Q: The target is the prophage LambdaCh01 protein from Peptoniphilus, or possibly one domain of it: MALTDKQKLVADEYIKTLNRTESYLKYYKNVKNRETARANASRLFNTQEVKEYVEDRMKELDEELIADQREILRMLTRAARRQEIDYQVVMTKKPSFDENGNFLGIEEKPEVVELPTQNKDSIKAQELLGKRFGMWTDKLEIKAESVVIVDDIED

The starting minibinder has 64 residues: EMLLERIAKLAERLDRAGAPASTIIEVLEAYLDVKTAAFNDSPDSDEKNARAIRILEKYEKQLQ

Predicted complex (target, then binder):
Amino acid sequence: MALTDKQKLVADEYIKTLNRTESYLKYYKNVKNRETARANASRLFNTQEVKEYVEDRMKELDEELIADQREILRMLTRAARRQEIDYQVVMTKKPSFDENGNFLGIEEKPEVVELPTQNKDSIKAQELLGKRFGMWTDKLEIKAESVVIVDDIED
Amino acid sequence: EMLLERIAKLAERLDRAGAPASTIIEVLEAYLDVKTAAFNDSPDSDEKNARAIRILEKYEKQLQ
């Protein structure tokens, strides 16, 4: 069965909003029960011709977003390499003694330390690069996949 | 105005404004989650979309 004009309108809205139920409801206005709308939207988007149309349009979208994806990879790579400086305040505890060696108490004071992008942020950036790298690297011809796979443990 | 484009532009604006790495990473994770769910035809794409919108509202407000 060929794709209908109404199915095309719903699919086109989905390409913009990436929300199946809301895209369905935009054009099937008389469905009042949201659970019914969700089920109907699922059925519509699983129709073979709608599915193929969406896949083709998503490929076009992917090509339109190539510049954005390159910037995203650049920002993630920078965070993974710890190219930014963070500042932290840590509280230290030091025992205090008099000149005879008698304990006077515990001294607490803040100290400011300079750190590169913290390990947790670097690890998260590496994780995002590793988990999602295959989604787009074949399409973008970016060799960053080799860099992400390093994860610095082996090199 | 496409959702993925809006999120990517937010990340770039925050990066130019000198936002912390953790903030940039949070926004970029939202971008990747939305894209992955949509391109893999995942049933949880509406949930990922909703989370991304909350992140957009949070940080776009900060940038005025």

What is the site like?

A: It is mostly helical, with target Leu18, Leu65, Ile72, Leu76 and Leu128 offering nonpolar surface among charged residues. The binder meets it mainly with the first two of its three helices. All structures and outcomes here are computed, and none rests on a binding measurement.

Q: With the starting design as the baseline, what does p.Phe39Lys/p.Asn49Leu do?

A: Predicted affinity is about the same, so the baseline stays. In binder helix 2, Lys39 trades packing on target Met58 and Asp62 for a salt bridge to Asp62. In helix 3, Leu49 gives up a hydrogen bond to the backbone of target Thr17 and rests against Leu18 and Asn19.

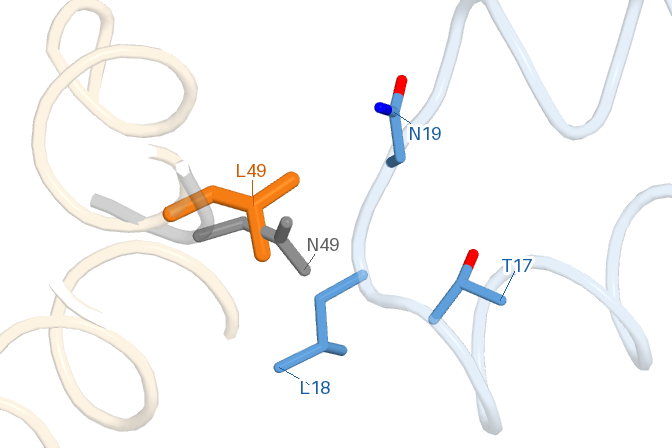
Binder p.Asn49Leu, with the old side chain gray, the new one orange, and target Thr17, Leu18 and Asn19 blue. Dashes in these pictures mark polar contacts in a single prediction; the discussion ignores those that don't recur across predictions.

Q: And p.Lys35Ala/p.Phe39Arg?

A: Predicted affinity decreases sharply. Alanine cannot make binder Lys35's salt bridge to target Asp62 or its hydrogen bond to Gln69. That may matter, but this design has no reliable placement from which to read new contacts.

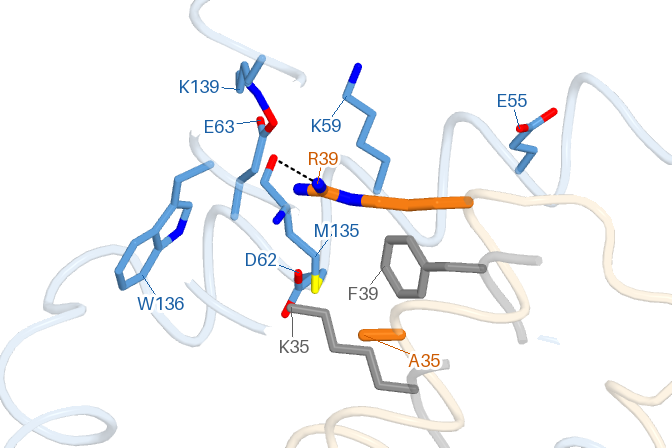
Binder p.Lys35Ala/p.Phe39Arg with target Glu55, Asp62 and Met135.

Q: What about p.Ser22Ala/p.Phe39Ile?

A: This design is predicted to bind more weakly. Binder Ser22 only grazes target Asp121, making the loss of Phe39's packing the likelier cause, though the new arrangement is uncertain.

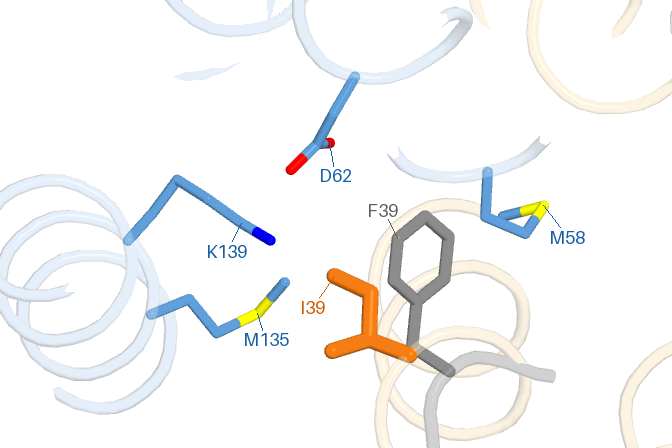
Binder p.Phe39Ile near target Met58, Asp62 and Met135.

Q: And p.Phe39Leu alone?

A: It is predicted to impair binding, and the binder's position is again unclear. Leucine may replace the ring poorly against target Met58 and Asp62, whereas lysine perhaps compensates with its salt bridge.

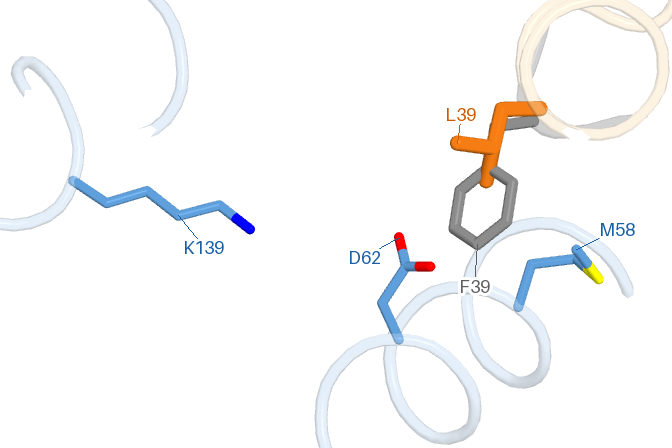
Binder p.Phe39Leu beside target Met58, Asp62 and Lys139.

Q: How does p.Met2Thr/p.Glu12Ser fare?

A: Predicted binding hardly changes. Near the binder's N-terminus, Thr2 keeps methionine's contacts with target Lys16 and Leu61. Ser12 in helix 1 removes a negative charge near target Asp68 and Glu71, but binder Asp46 loses hydrogen bonds, possibly offsetting that relief.

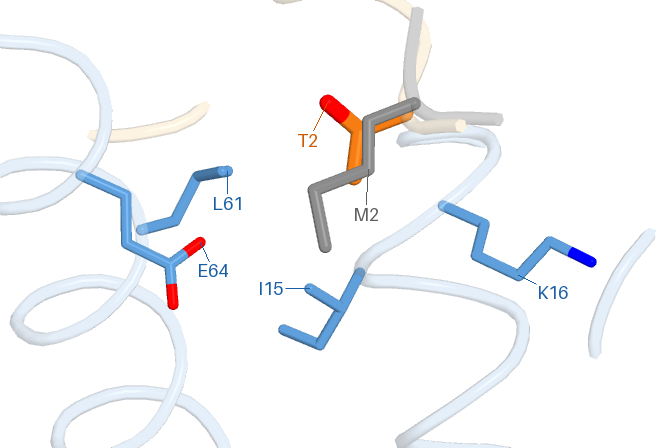
Binder p.Met2Thr with target Lys16 and Leu61.

Q: What of p.Glu29Ser/p.Leu32Ala in helix 2?

A: Predicted affinity stays roughly level. Binder Glu29's salt bridge to target Lys124 disappears, as does Leu32's packing on Leu128, Arg132 and Trp136, leaving only faint contact. The contacts do not explain this tolerance.

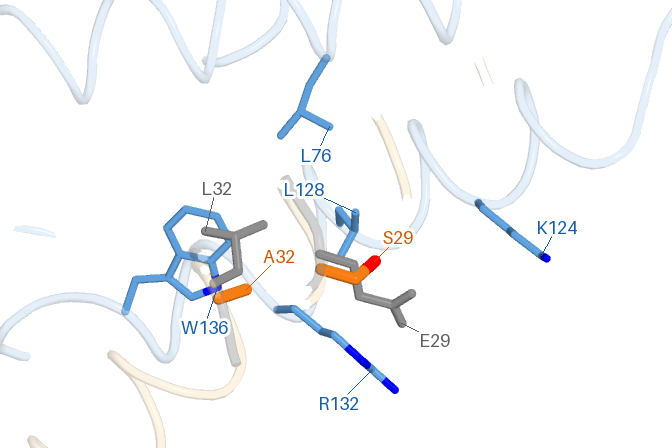
Binder p.Glu29Ser/p.Leu32Ala with target Lys124, Leu128 and Trp136.

Q: And p.Ser22Val/p.Ala38Gln?

A: The design is predicted to bind much more weakly. Binder Ala38 lies against target Leu18, where glutamine may be too bulky. Without a trustworthy model of the complex, Val22 could also be responsible.

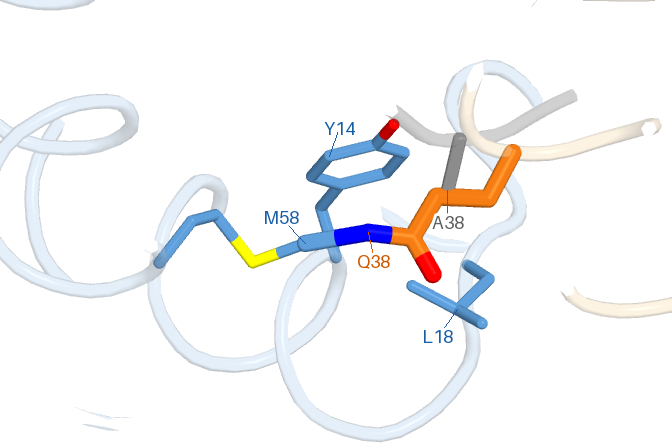
Binder p.Ala38Gln near target Tyr14, Leu18 and Met58.

Q: What happens with p.Asp15Arg/p.Leu28Phe?

A: Predicted affinity increases, and this becomes the baseline. In binder helix 1, Arg15 gives up aspartate's contact with target Met75 and salt bridge to Arg78, avoids its like-charge approach to Glu84, and lies against Glu71 and Ile72. In helix 2, Phe28 retains target Ile72 and Leu76, leaves Met75, and adds Gln69 and Leu73. The ring plausibly fills this largely nonpolar patch better, but the whole binder shifts, and neither substitution can take sole credit.

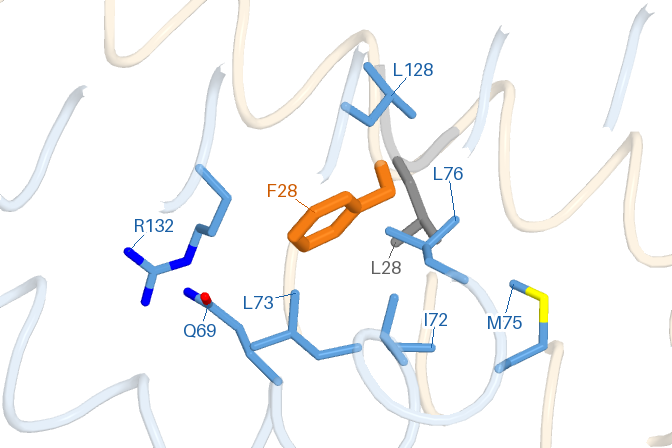
Binder p.Leu28Phe among target Gln69, Ile72, Leu73 and Leu76.

Q: From there, what does p.Ile24Leu/p.Tyr31Ile do?

A: It leaves predicted binding much the same, and the baseline holds. Binder Leu24 keeps target Met75 but loses Ile72, while Ile31 lacks tyrosine's hydrogen bonds to target Asp62 and Gln69. New packing elsewhere, including binder Phe28 on target Leu128, may compensate.

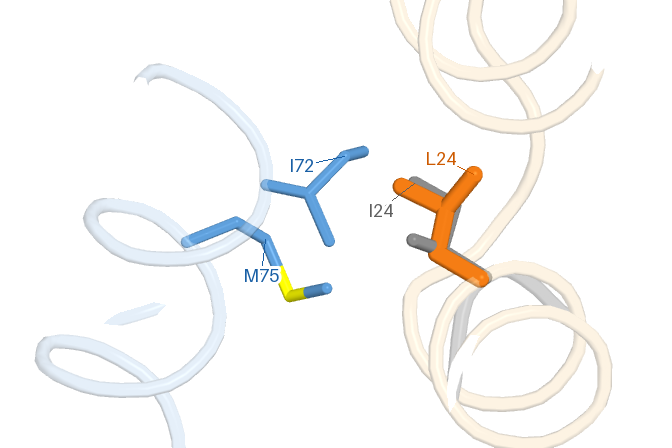
Binder p.Ile24Leu beside target Ile72 and Met75.

Q: And p.Thr36Val/p.Asp41Lys?

A: There is little change in predicted affinity. Binder Val36 nestles against target Lys131 and Met135, where threonine makes scant contact. In the following loop, Lys41 forfeits aspartate's salt bridge to target Arg20, so the effects may cancel.

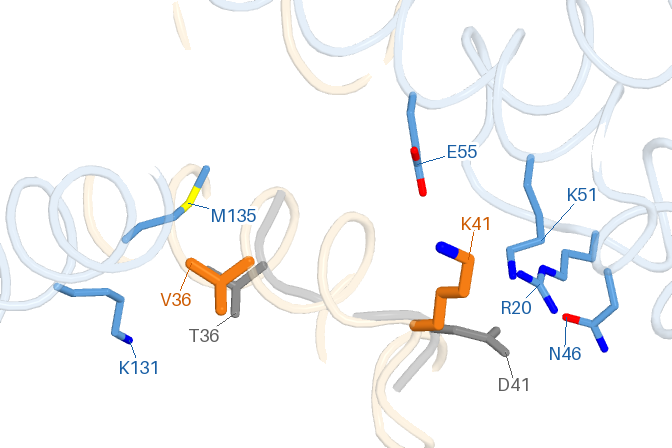
Binder p.Thr36Val/p.Asp41Lys with target Arg20, Lys131 and Met135.

Q: How about p.Glu1Gln/p.Phe39Arg?

A: This design is predicted to bind more tightly and becomes the baseline. Binder position 1 skims target Lys16 either way, and position 39 goes from brushing Glu55 to brushing Met135, which explains little. Elsewhere, binder Lys9 gains a salt bridge to target Asp68. Both substitutions make the binder less negative, which may suit the site's acidic residues.

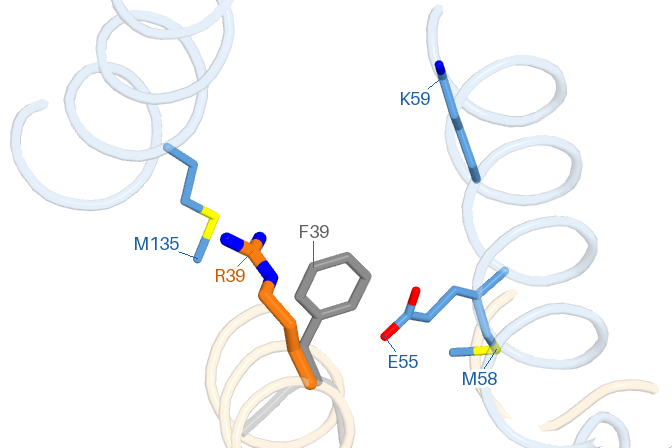
Binder p.Phe39Arg near target Glu55, Met58 and Met135.

Q: What comes of p.Lys9Glu/p.Glu29Lys?

A: Predicted affinity decreases greatly. The charge reversals break the salt bridges from binder Lys9 to target Asp68 and from binder Glu29 to target Lys124. Since the earlier design with Ser29 holds level, the cost may come from position 9, or from putting lysine near target Lys124.

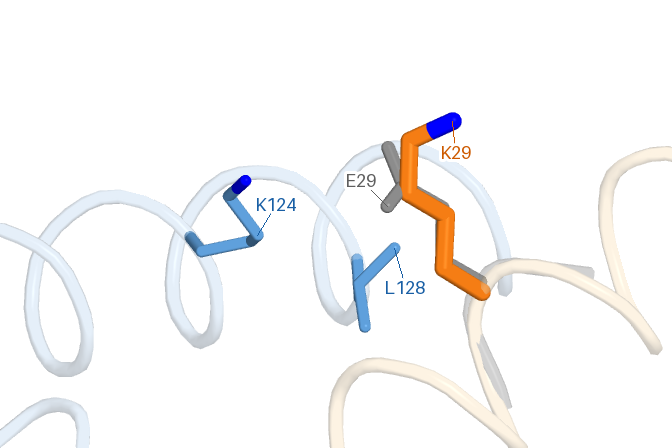
Binder p.Glu29Lys with target Lys124 and Leu128.

Q: And p.Leu32Tyr?

A: This single substitution is predicted to impair binding severely. Binder Leu32 sits against target Leu128 and Met135, while tyrosine leaves both for Lys131. With alanine tolerated earlier, the large, polar-tipped ring is probably a poor fit.

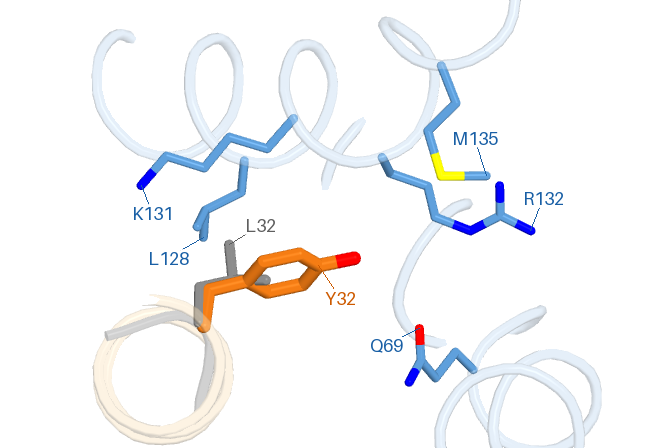
Binder p.Leu32Tyr among target Leu128, Lys131 and Met135.

Q: What does p.Ala11Gln/p.Tyr31Trp do?

A: The design is predicted to bind far more weakly. Binder Gln11 keeps target Ile72 and adds a hydrogen bond to Gln69. Trp31 loses tyrosine's hydrogen bonds and leans on target Leu65, Gln69 and Arg132. Binder Ala8, Lys9 and Ile25 lose contacts, suggesting that the added bulk unsettles both helices.

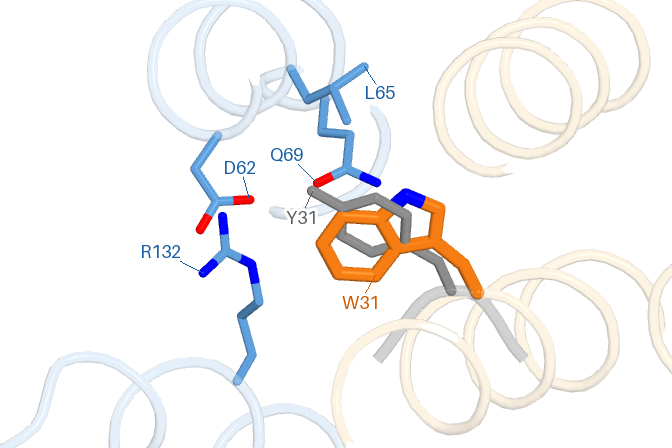
Binder p.Tyr31Trp with target Asp62, Leu65, Gln69 and Arg132.

Q: And p.Leu4His/p.Pro20Tyr?

A: Predicted affinity decreases steeply. In binder helix 1, His4 keeps target Met58 and Leu61 but loses Leu18. In the loop, Tyr20 settles on target Tyr87, which proline scarcely reaches. Either a more polar residue on nonpolar surface or the loss of proline's stiffness could be responsible.

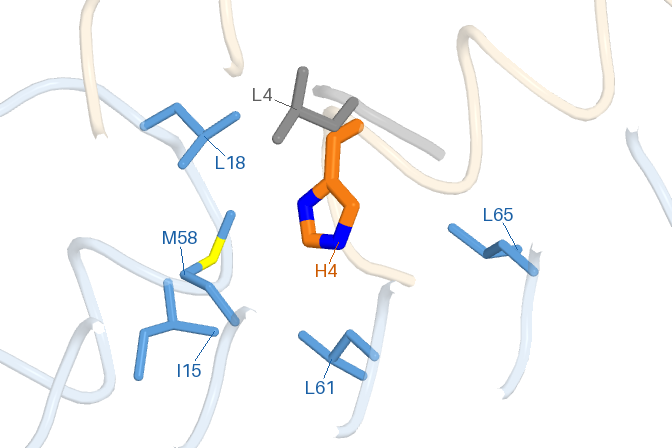
Binder p.Leu4His near target Leu18, Met58 and Leu61.

Q: What about p.Phe28Leu/p.Leu32Met?

A: The pair is predicted to impair binding markedly. Binder Leu28 regains target Met75 but drops Gln69 and Leu73, and Met32 exchanges target Met135 for Arg132. This fits a preference for the ring at position 28, although methionine may contribute.

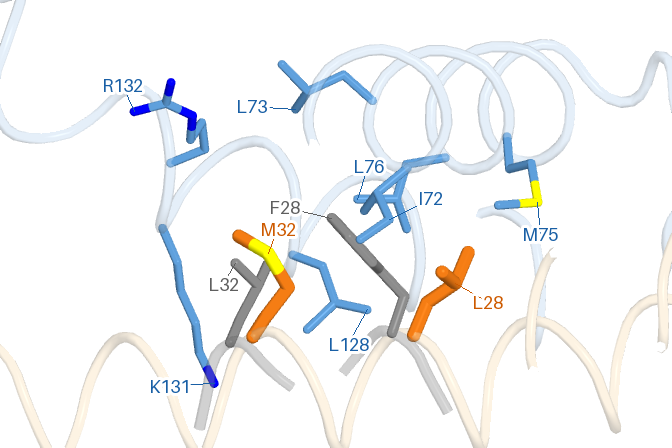
Binder p.Phe28Leu/p.Leu32Met with target Leu73, Met75, Leu128 and Arg132.

Q: How does p.Lys35Leu fare?

A: It is predicted to improve binding, giving a new baseline. Binder Lys35 forms a salt bridge with target Asp62 but lies close to the positive Arg132. Leucine packs against Asp62 and Met135 instead. Nonpolar contact and relief of repulsion apparently outweigh the lost bridge.

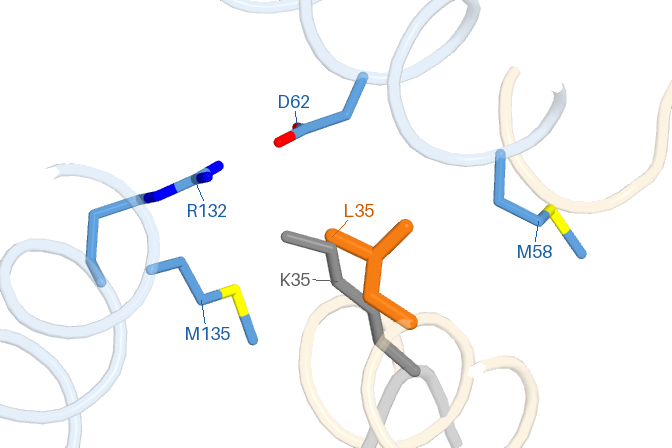
Binder p.Lys35Leu beside target Asp62, Arg132 and Met135.

Q: And p.Gln1Met/p.Leu35Ala?

A: Predicted affinity decreases, so the baseline stands. Binder Met1 only grazes target Lys16, where glutamine has no stable contact. Ala35 keeps target Met135 but no longer reaches Asp62. Alanine is probably too short, though both designs containing it carry a second substitution.

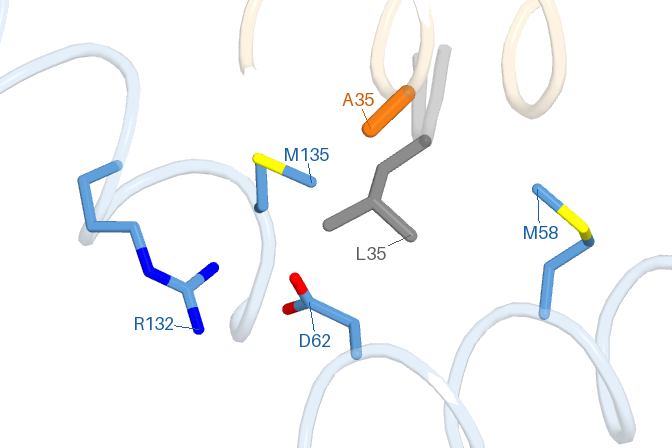
Binder p.Leu35Ala beside target Asp62 and Met135.

Q: Which design comes out best overall?

A: The one carrying p.Glu1Gln/p.Asp15Arg/p.Leu28Phe/p.Lys35Leu/p.Phe39Arg. It is predicted to bind far more tightly than the starting design, with a confidently modelled interface: QMLLERIAKLAERLRRAGAPASTIIEVFEAYLDVLTAARNDSPDSDEKNARAIRILEKYEKQLQ

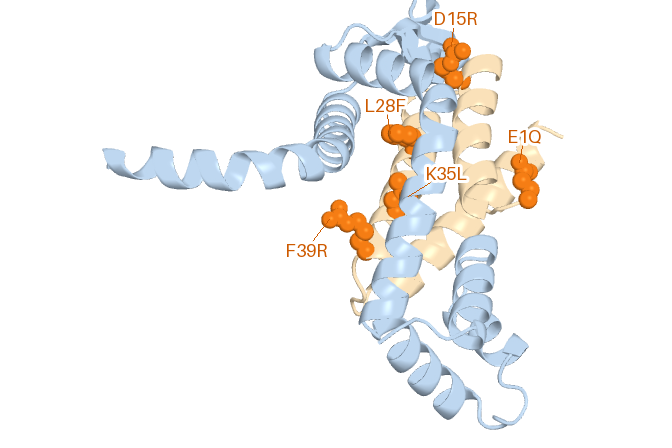
The whole complex, with the target pale blue, the binder pale orange, and side chains that differ from the start as orange spheres.

Q: So what does this target want from a binder?

A: The predictions favor a nonpolar face on binder helix 2, with Phe28 against target Ile72, Leu73 and Leu76, a side chain no bulkier than leucine at 32 beside Leu128, and leucine at 35 beside Met135. Of the retained substitutions, only Leu35 shows its benefit in isolation. On helix 1, they favor keeping nonpolar Leu4 on target Leu61 and Leu65, with small Ala11 and long Arg15 on Ile72.

Around that core, the best model pairs opposite charges: binder Glu29 with target Lys124, Asp33 with Lys131, Arg39 with Glu55 and Asp138, and Asp41 and Asp46 with Arg20. Some polar contacts appear dispensable, including binder Tyr31's hydrogen bonds.

The predictions disfavor tyrosine at binder position 32. Less certainly, because the substitutions come in pairs, they also disfavor alanine at 35, histidine at 4, extra bulk at 11, 31 or 38, and reversed charges at 9 and 29.